# Fitting a nanobody to a mixed surface on dihydrodipicolinate reductase

A surface that mixes oily side chains with charged and polar ones is awkward to bind. The oily groups are best covered, but a polar group that gets covered along with them loses its water and needs a new partner. This site on dihydrodipicolinate reductase from Pseudooceanicola marinus posed that problem, with leucines and an isoleucine lying among aspartates, a histidine and an arginine.

The structures and outcomes here all come from a computer model, so they are plausible predictions that no experiment has checked.

Target sequence: MSLSHHTVPHGLCALACLAFLSPPAEASDTHTISNRNDFVALVAGAQLSALGVTMRIDGDGRIRGEMLGTGLSGRWHWRDDLFCRQLSWGDRRSKEECQTVTLISQTLRFTSDAGEGQSKDFWLRR

Starting nanobody: EVQLVESGGGLVQPGGSLRLSCAASGFTIRIYLIAWFRQAPGKEREGVSGIDLLFGRTYYADSVKGRFTISSDNAKNTVYLQMNSLRPEDTAVYYCARGRLSPRGGFSPENMDYWGKGTLVTVSS

Computed backbone of the complex, before any changes:
């Protein structure tokens, strides 16, 4: 018991507690996908959805979908513990990017630059 | 190497209970369908129960509903089948199997890619 007339500031304590209680993922609810077979088991037959983007990732190395109403396609392969892919939409084609893949509940997080870059989350639907 | 190892089989009287365990290694059970099948002598292998931990779904054959309960311990990467109110017709070799998750929830033998060696359950007076 630290304070006789001080209440812990409700907003500051609540914000600090909420910040620490909401880490990016709970340990038991997070799983890094570290091999090709597990990745395929997770995505094959599933739709991956994000704002303005839907896609399907086939076990044969193809990616199919839509981005803002424009057809999206691509190729992927697994290298070491990374998902490496190249996307095309309209007349544009991305460079190959290699990403870590993390399952958080029913959300699949792809993190660029082998886990050091920006993340993009997709909701899995089956 | 993917492995599934069943244990917990044995001889039990009618009305008794057994708990089967399926210890998995080489993969996480969390992203696969884990199912129990059984095969009695002279009969085809049939589905008994299955668990889809990713979407929180469980499946039971009509013949075992209310008597059998499937569960898991994710920390031990193990699936359990609690079998209560056992009957002589439950006598079979019980197999644990792994399959990929499906939108339609199919857990027929054709959809399984790895099988354990089985554990014998005998229900007899």
């Amino acid at each position: 018991m630290s304070l006789s007339h001080h209440t812990v500031p409700h907003g500051l304590c609540a914000l600090a507690c909420l910040a620490f209680l909401s880490p990016p993922a709970e340990a038991s609810d997070t799983h890094t996908i570290s091999n090709r077979n597990d990745f395929v088991a997770l995505v094959a037959g599933a739709q991956l959805s994000a704002l303005g983007v839907t896609m399907r990732i086939d076990g044969d190395g193809r990616i199919r979908g839509e981005m803002l109403g424009t057809g999206l396609s691509g190729r992927w392969h697994w290298r070491d513990d990374l998902f490496c892919r190249q996307l095309s939409w309209g007349d544009r084609r991305s460079k190959e990017e290699c990403q870590t893949v993390t399952l958080i509940s029913q959300t699949l997080r792809f993190t660029s630059d082998a886990g050091e870059g920006q993340s993009k989350d997709f909701w899995l639907r089956r | 190497e993917v492995q599934l190892v069943e244990s917990g089989g044995g001889l039990v009287q009618p009305g008794g209970s057994l708990r089967l365990s399926c210890a998995a290694s080489g993969f996480t059970i969390r992203i696969y369908l884990i199912a129990w099948f059984r095969q009695a002598p002279g009969k085809e292998r049939e589905g008994v129960s299955g668990i889809d931990l990713l979407f929180g779904r469980t499946y039971y054959a009509d013949s075992v509903k209310g008597r059998f309960t499937i569960s898991s311990d994710n920390a031990k990467n193990t699936v359990y089948l609690q079998m209560n109110s056992l009957r002589p017709e439950d006598t079979a070799v019980y197999y644990c199997a792994r399959g990929r998750l499906s939108p339609r929830g199919g857990f027929s033998p054709e959809n399984m890619d790895y099988w354990g060696k089985g554990t014998l359950v005998t229900v007899s007076s």

Residues are numbered sequentially along each chain, with no antibody numbering scheme. In the starting model, the nanobody's CDR1 loop did much of the touching. Its Thr28 rested on target His31, Arg30 paired with target Asp29, Ile31 lay against target Asp38 and Leu42, and Tyr32 hydrogen-bonded to target Asp38 while leaning on target Ala41. Phe55 in CDR2 and Leu101 in CDR3 both met target Arg126, the last residue of the sequence shown.

Each mutant carried one swap in the nanobody and was compared with the best design so far.

## CDR2 beside the target's Leu103 and Gln106

Leu54Ile was predicted to be harmless, with no real gain or loss. The original leucine only grazed target Leu42, Leu103, Ser105 and Gln106. Isoleucine, the same size but branched closer to the backbone, settled against target Leu103, and the neighboring binder Phe55 reached target Leu124. The extra hydrophobic contact brought no clear benefit, so the starting design stayed in place.

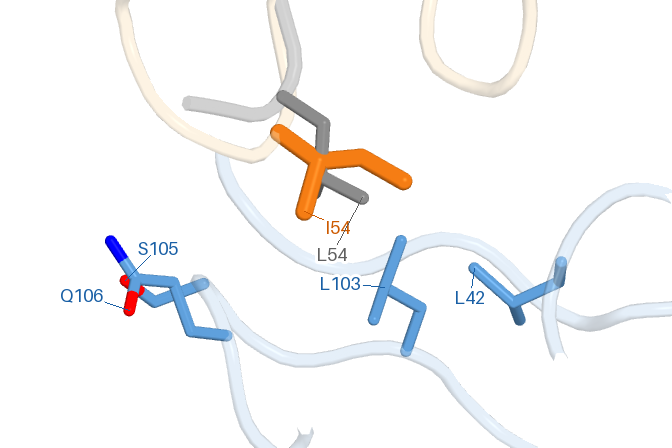
Leu54Ile near target Leu42, Leu103, Ser105 and Gln106, with the old side chain in gray, the new one in orange and the target's residues in blue. These views use one predicted model apiece and draw its polar contacts as dashes; a bond that most other predictions lack is treated as absent in the text.

Leu54Ala was predicted to be helpful, and it became the best design so far. Alanine itself only brushed the same target residues, plus Leu124, and the larger changes were in CDR1. Binder Arg30 gained contact with target Leu103 and a hydrogen bond to the backbone of target Ser105, while binder Ile31 reached target Ile33. Binder Phe55 lost its contact with target Gln106. Since isoleucine had made no difference, size may have mattered more than branching, with a small side chain letting the nearby loops seat better.

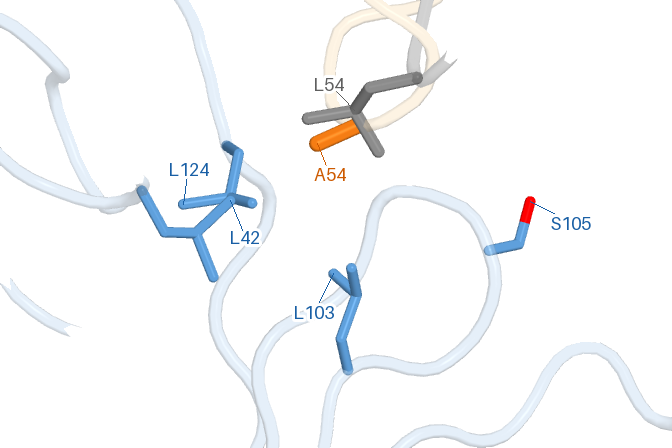
Leu54Ala with target Leu42, Leu103, Ser105 and Leu124.

Next door, Leu53Phe came out as severely harmful in the prediction, and the model could no longer place the nanobody with confidence. The leucine had made only glancing contact with target Gln106, so lost contacts don't explain the result. A rigid aromatic ring may have crowded the loop or its surroundings. Leucine was kept.

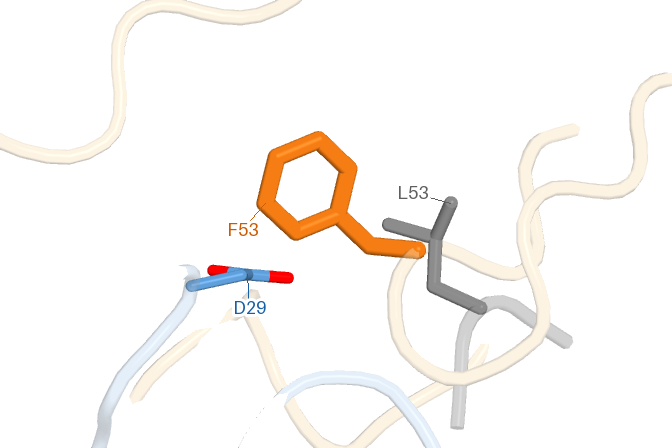
Leu53Phe shown with target Asp29.

## CDR1 and CDR3 along the target's helices

Ile31Tyr was predicted to be very harmful, leaving no reliable bound arrangement. In CDR1, the isoleucine had nestled against target Ile33, Asp38 and Leu42, giving the two hydrophobic residues a compact nonpolar partner. Tyrosine is longer and flatter and ends in a hydroxyl, so it probably could not reproduce that fit. The swap was dropped.

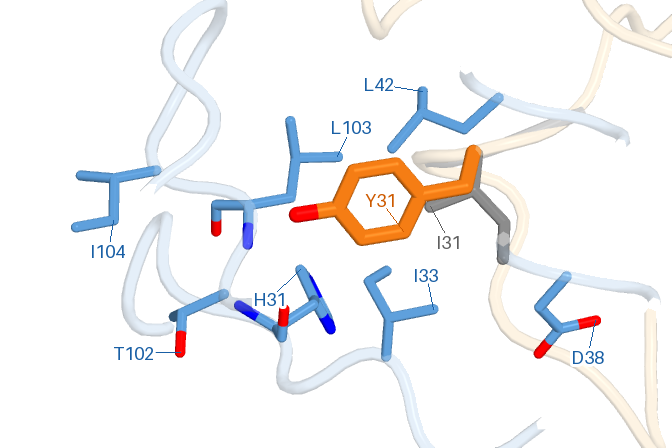
Ile31Tyr overlaid on the earlier design's pose, among target His31, Ile33, Asp38, Leu42 and Leu103.

The prediction for Arg30Asn was also strongly harmful, and the binding mode became uncertain. This CDR1 arginine had hydrogen-bonded to the backbones of target Asp29 and Ser105 while lying against target Asp29, His31 and Leu103. Asparagine can donate hydrogen bonds too, but it is much shorter and uncharged. It likely lacked the reach to span those partners, and arginine stayed.

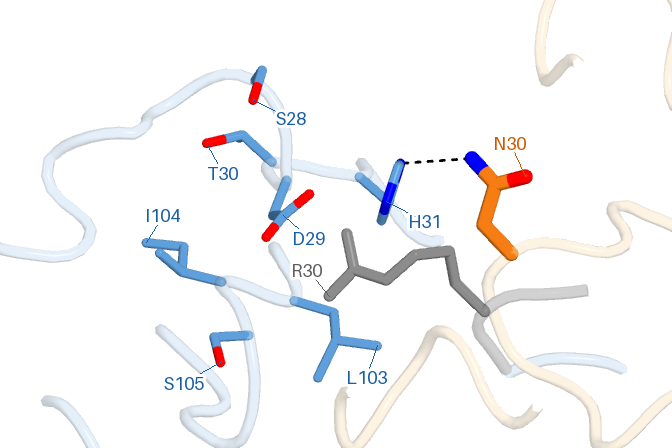
Arg30Asn with target Asp29, His31, Leu103 and Ser105.

In CDR3, Arg100Gln was predicted to do great harm, with no trustworthy placement on the target. The arginine had no consistent target contact at this stage, so the contacts offer no explanation. It may have supported the loop's shape or made intermittent interactions that glutamine could not. The swap was not kept.

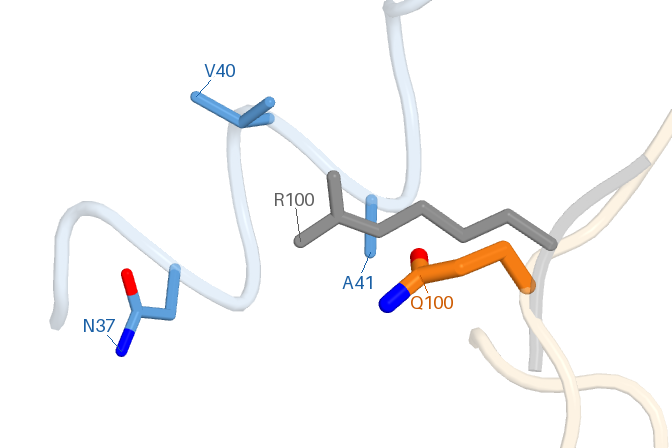
Arg100Gln near target Asn37, Val40 and Ala41.

## The CDR2 turn and the middle of CDR1

Gly56Thr was predicted to be harmful, though less drastically. Glycine in this CDR2 position had only skimmed target Gln106, whereas threonine formed a hydrogen bond to it. Meanwhile, binder Arg30 lost its contact with target His31. Glycine allows backbone angles that a branched residue resists, so strain in the turn may have outweighed the new bond. An exposed hydrogen bond also often earns little, because water was already satisfying both partners. Glycine remained.

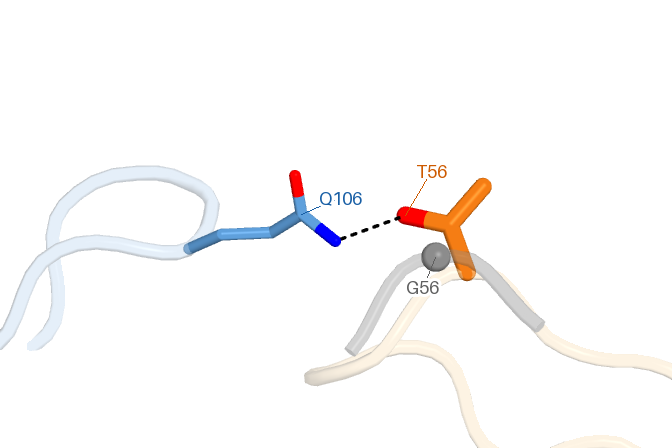
Gly56Thr beside target Gln106.

Ile31Leu, conservative as it looked, was predicted to be severely harmful and gave no dependable complex. Leucine has the same atoms as isoleucine, with the branch one carbon farther out. Taken with the tyrosine result, this suggested that the space against target Ile33, Asp38 and Leu42 demanded a particular shape, and that hydrophobicity alone was not enough. Isoleucine was retained.

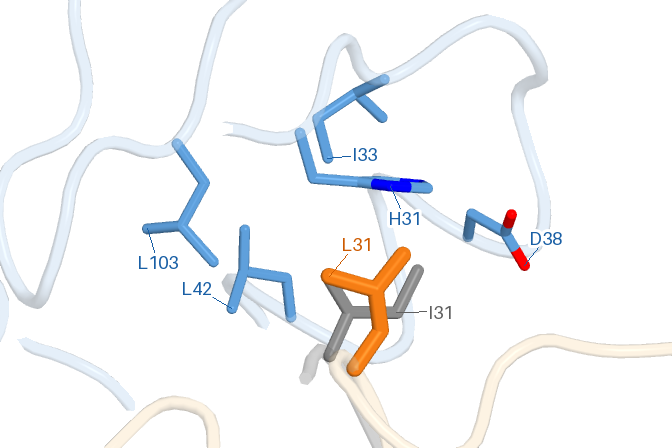
Ile31Leu among target His31, Ile33, Asp38, Leu42 and Leu103.

For Arg57Leu, the predicted effect was very harmful, and the model lost confidence in the docking. This CDR2 arginine had been hydrogen-bonding to the backbone of target Arg126. Leucine has no side-chain donor, so it presumably left that backbone without its partner. If the chain really ends there, the terminal carboxylate would also suit a positive neighbor. The arginine stayed.

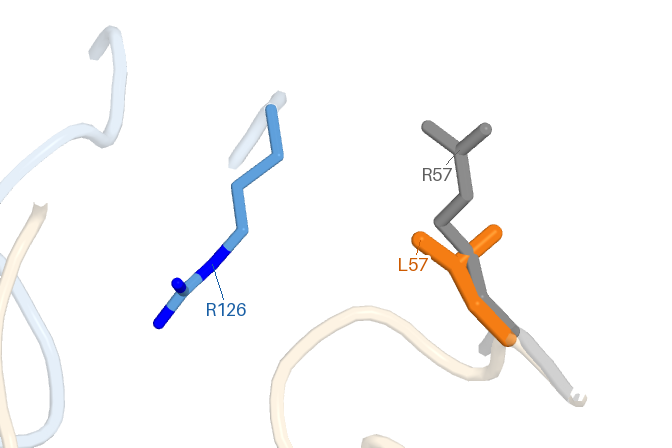
Arg57Leu overlaid on the earlier design's pose, next to target Arg126.

Arg30Phe was likewise predicted to be highly harmful, with no convincing binding mode, and was discarded. A phenyl ring might in principle have covered target His31 or Leu103, but it could not replace arginine's hydrogen bonds to the backbones of target Asp29 and Ser105. With both a short polar residue and a large nonpolar one faring badly, the position seemed to need length and a polar, probably positive, tip together.

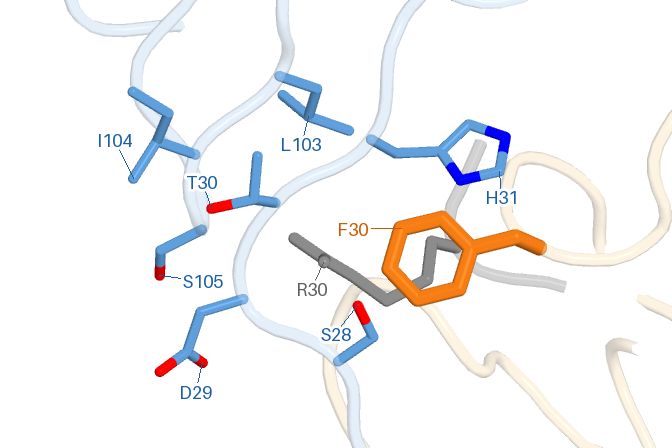
Arg30Phe with target Asp29, His31, Leu103 and Ser105.

## Around the target's Arg126 and His31

Asp52Glu was predicted to be helpful and was carried forward on top of Leu54Ala. By this point, the CDR2 aspartate formed a salt bridge with target Arg126. Glutamate kept the bridge and, being one methylene longer, also lay against the arginine. Elsewhere, binder Ala54 closed onto target Leu103. Binder Arg30 gained a hydrogen bond to the backbone of target Ser28, giving up its bond to target Ser105 and its contacts with target His31 and Leu103. The longer acid may have let the charges pair at a spacing that better suited the rest of the interface.

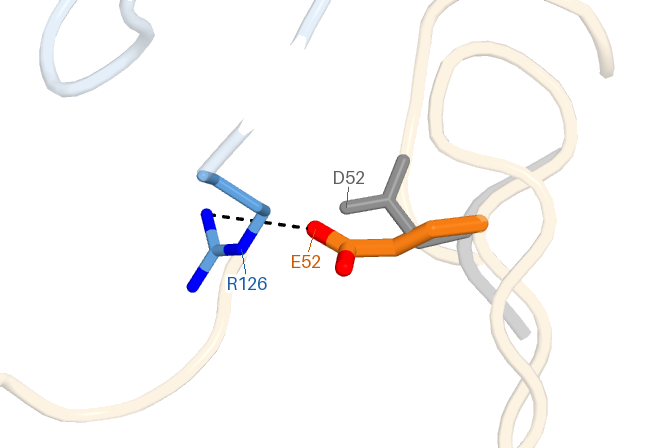
Asp52Glu facing target Arg126.

Ile31Met was predicted to be very harmful, and the nanobody had no well-defined position on the target. The isoleucine now touched target His31 as well as Ile33, Asp38 and Leu42. Methionine is hydrophobic and adaptable, but it is unbranched and pays more to be held still. Like tyrosine and leucine, it lacks a branch at the beta carbon, which may have been what filled this space. It was not adopted.

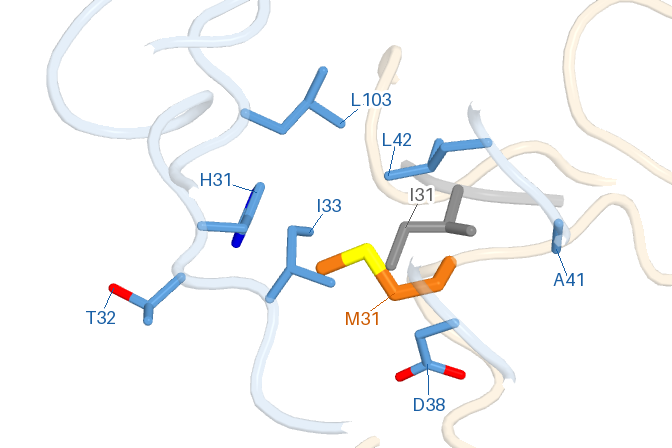
Ile31Met among target His31, Ile33, Asp38, Leu42 and Leu103.

At the start of CDR1, Thr28Asn earned a helpful prediction and joined the best design so far. Threonine had simply rested against target His31. Asparagine preserved that contact and added a hydrogen bond to the histidine, with no other contact changes noted. Its amide extends farther than threonine's hydroxyl and can both donate and accept, which probably suited the imidazole ring.

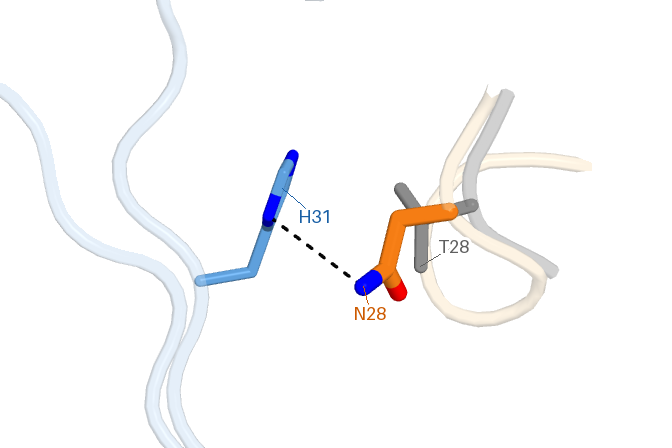
Thr28Asn beside target His31.

Glu52Gln was predicted to be severely harmful, with the complex no longer confidently modelled. Glutamine is almost the same size and shape as glutamate, but it cannot form the salt bridge with target Arg126. Both acids had supported a bound arrangement and the neutral amide did not, which pointed to negative charge as the essential feature. Glutamate was kept.

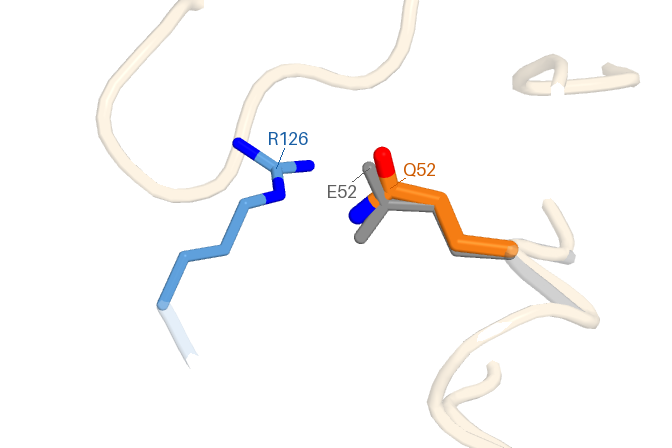
Glu52Gln overlaid on the earlier design's pose, facing target Arg126.

## CDR3 and CDR1 across the site

Leu101Pro was predicted to be helpful, and it was added to the best design so far. The CDR3 leucine had by then kept only a faint contact with target Arg126. Proline sat firmly against that arginine, and binder Arg57 also came to lie along it. An arginine side chain offers a hydrocarbon stem and a flat face that a small ring can cover. Proline may also have stiffened the loop in a useful shape.

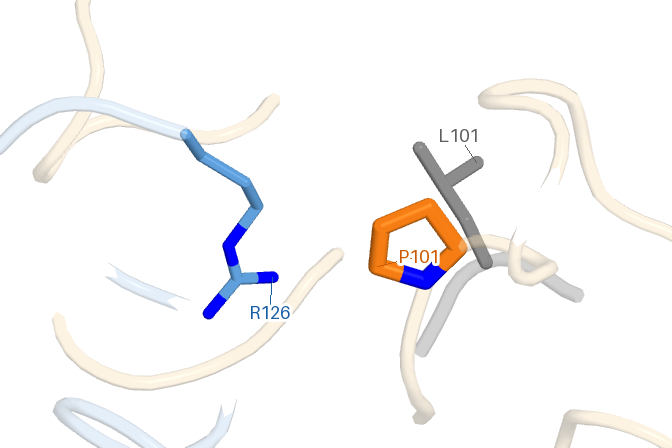
Leu101Pro next to target Arg126.

Ile31Asn was predicted to be strongly harmful, again without a credible bound arrangement, and was dropped. The isoleucine had been lying against target His31, Ile33 and Asp38. Although the histidine and aspartate could in principle hydrogen-bond to an amide, asparagine gave up both the nonpolar surface and the beta branch. This fitted the idea that isoleucine's exact shape mattered.

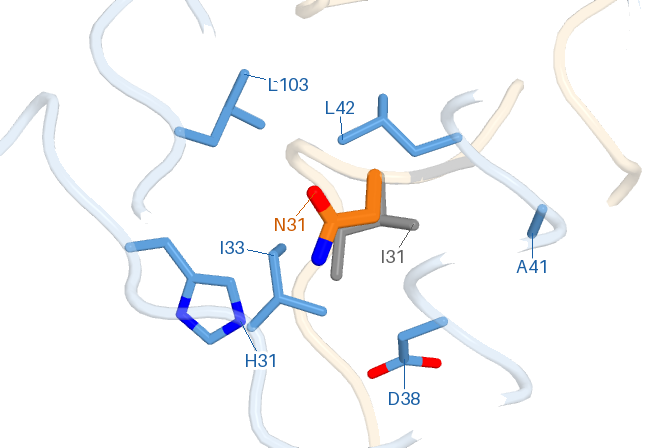
Ile31Asn overlaid on the earlier design's pose, among target His31, Ile33, Asp38 and Leu42.

Arg100Trp was predicted to be harmful and was not kept. In the best design so far, this CDR3 arginine hydrogen-bonded to the backbones of target Ala41 and Ala44, despite sitting near the like charge of target Arg126. Tryptophan removed that possible repulsion but found no lasting contact with the target. The backbone bonds, near the end of a helix where carbonyls tend to welcome a positive group, were apparently worth more. Glutamine had fared worse still, although in an earlier design, so neither substitute matched arginine.

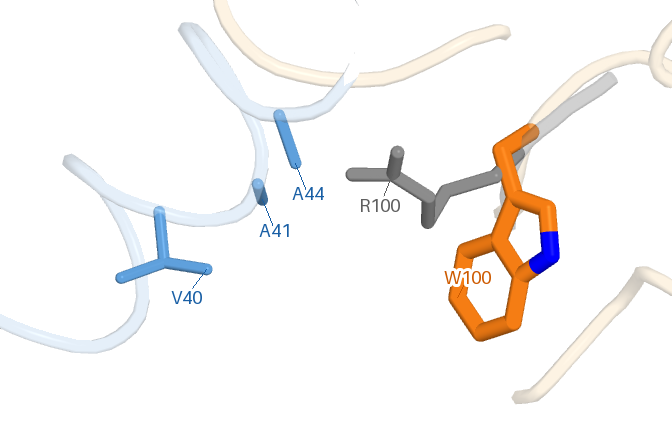
Arg100Trp near target Val40, Ala41 and Ala44.

## The assembled interface

The best design overall was Thr28Asn/Asp52Glu/Leu54Ala/Leu101Pro. It was predicted to be a large improvement on the starting nanobody, and its interface was modelled with confidence.

Final nanobody: EVQLVESGGGLVQPGGSLRLSCAASGFNIRIYLIAWFRQAPGKEREGVSGIELAFGRTYYADSVKGRFTISSDNAKNTVYLQMNSLRPEDTAVYYCARGRPSPRGGFSPENMDYWGKGTLVTVSS

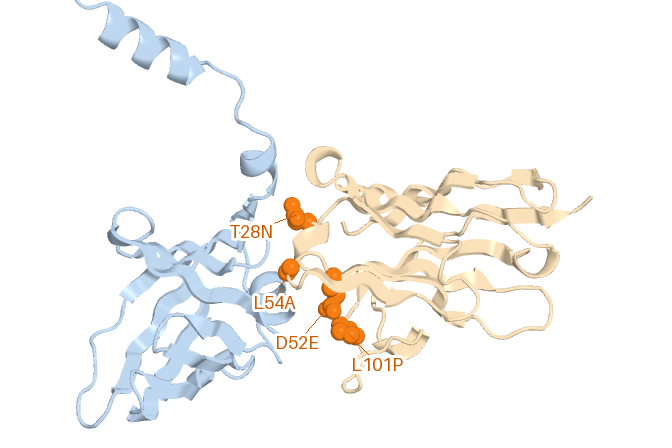
The whole final complex, with the target in pale blue, the nanobody in pale orange and the side chains that differ from the start as orange spheres.

## What this target wants from a binder

The predictions favored surrounding target Arg126 with complementary groups. On the binder, that meant an acid at position 52, preferably glutamate, a proline at 101 against the side chain, and Arg57 bonding to the backbone. Binder Phe55 covered target Ala46, Leu124, Arg125 and Arg126, although it was never swapped.

On the CDR1 side, they favored isoleucine at 31 against target His31, Ile33 and Asp38, and asparagine at 28 as a hydrogen-bond partner for target His31. Binder Tyr32, also untested, still bonded to target Asp38 in the final model. Long, positive hydrogen-bond donors were preferred at binder positions 30 and 100, reaching the target backbone at Ser28 and at Ala41 and Ala44, respectively. In CDR2, small residues did best at 54, where alanine met target Leu103, and at 56, where glycine beat threonine.

The predictions argued against neutralizing binder position 52, replacing the arginines at 30, 57 or 100 with uncharged residues, putting an aromatic ring at 53, or exchanging Ile31 even for a close relative. They favored modest adjustments of length and shape around those anchors, and an added contact did not by itself make a better design.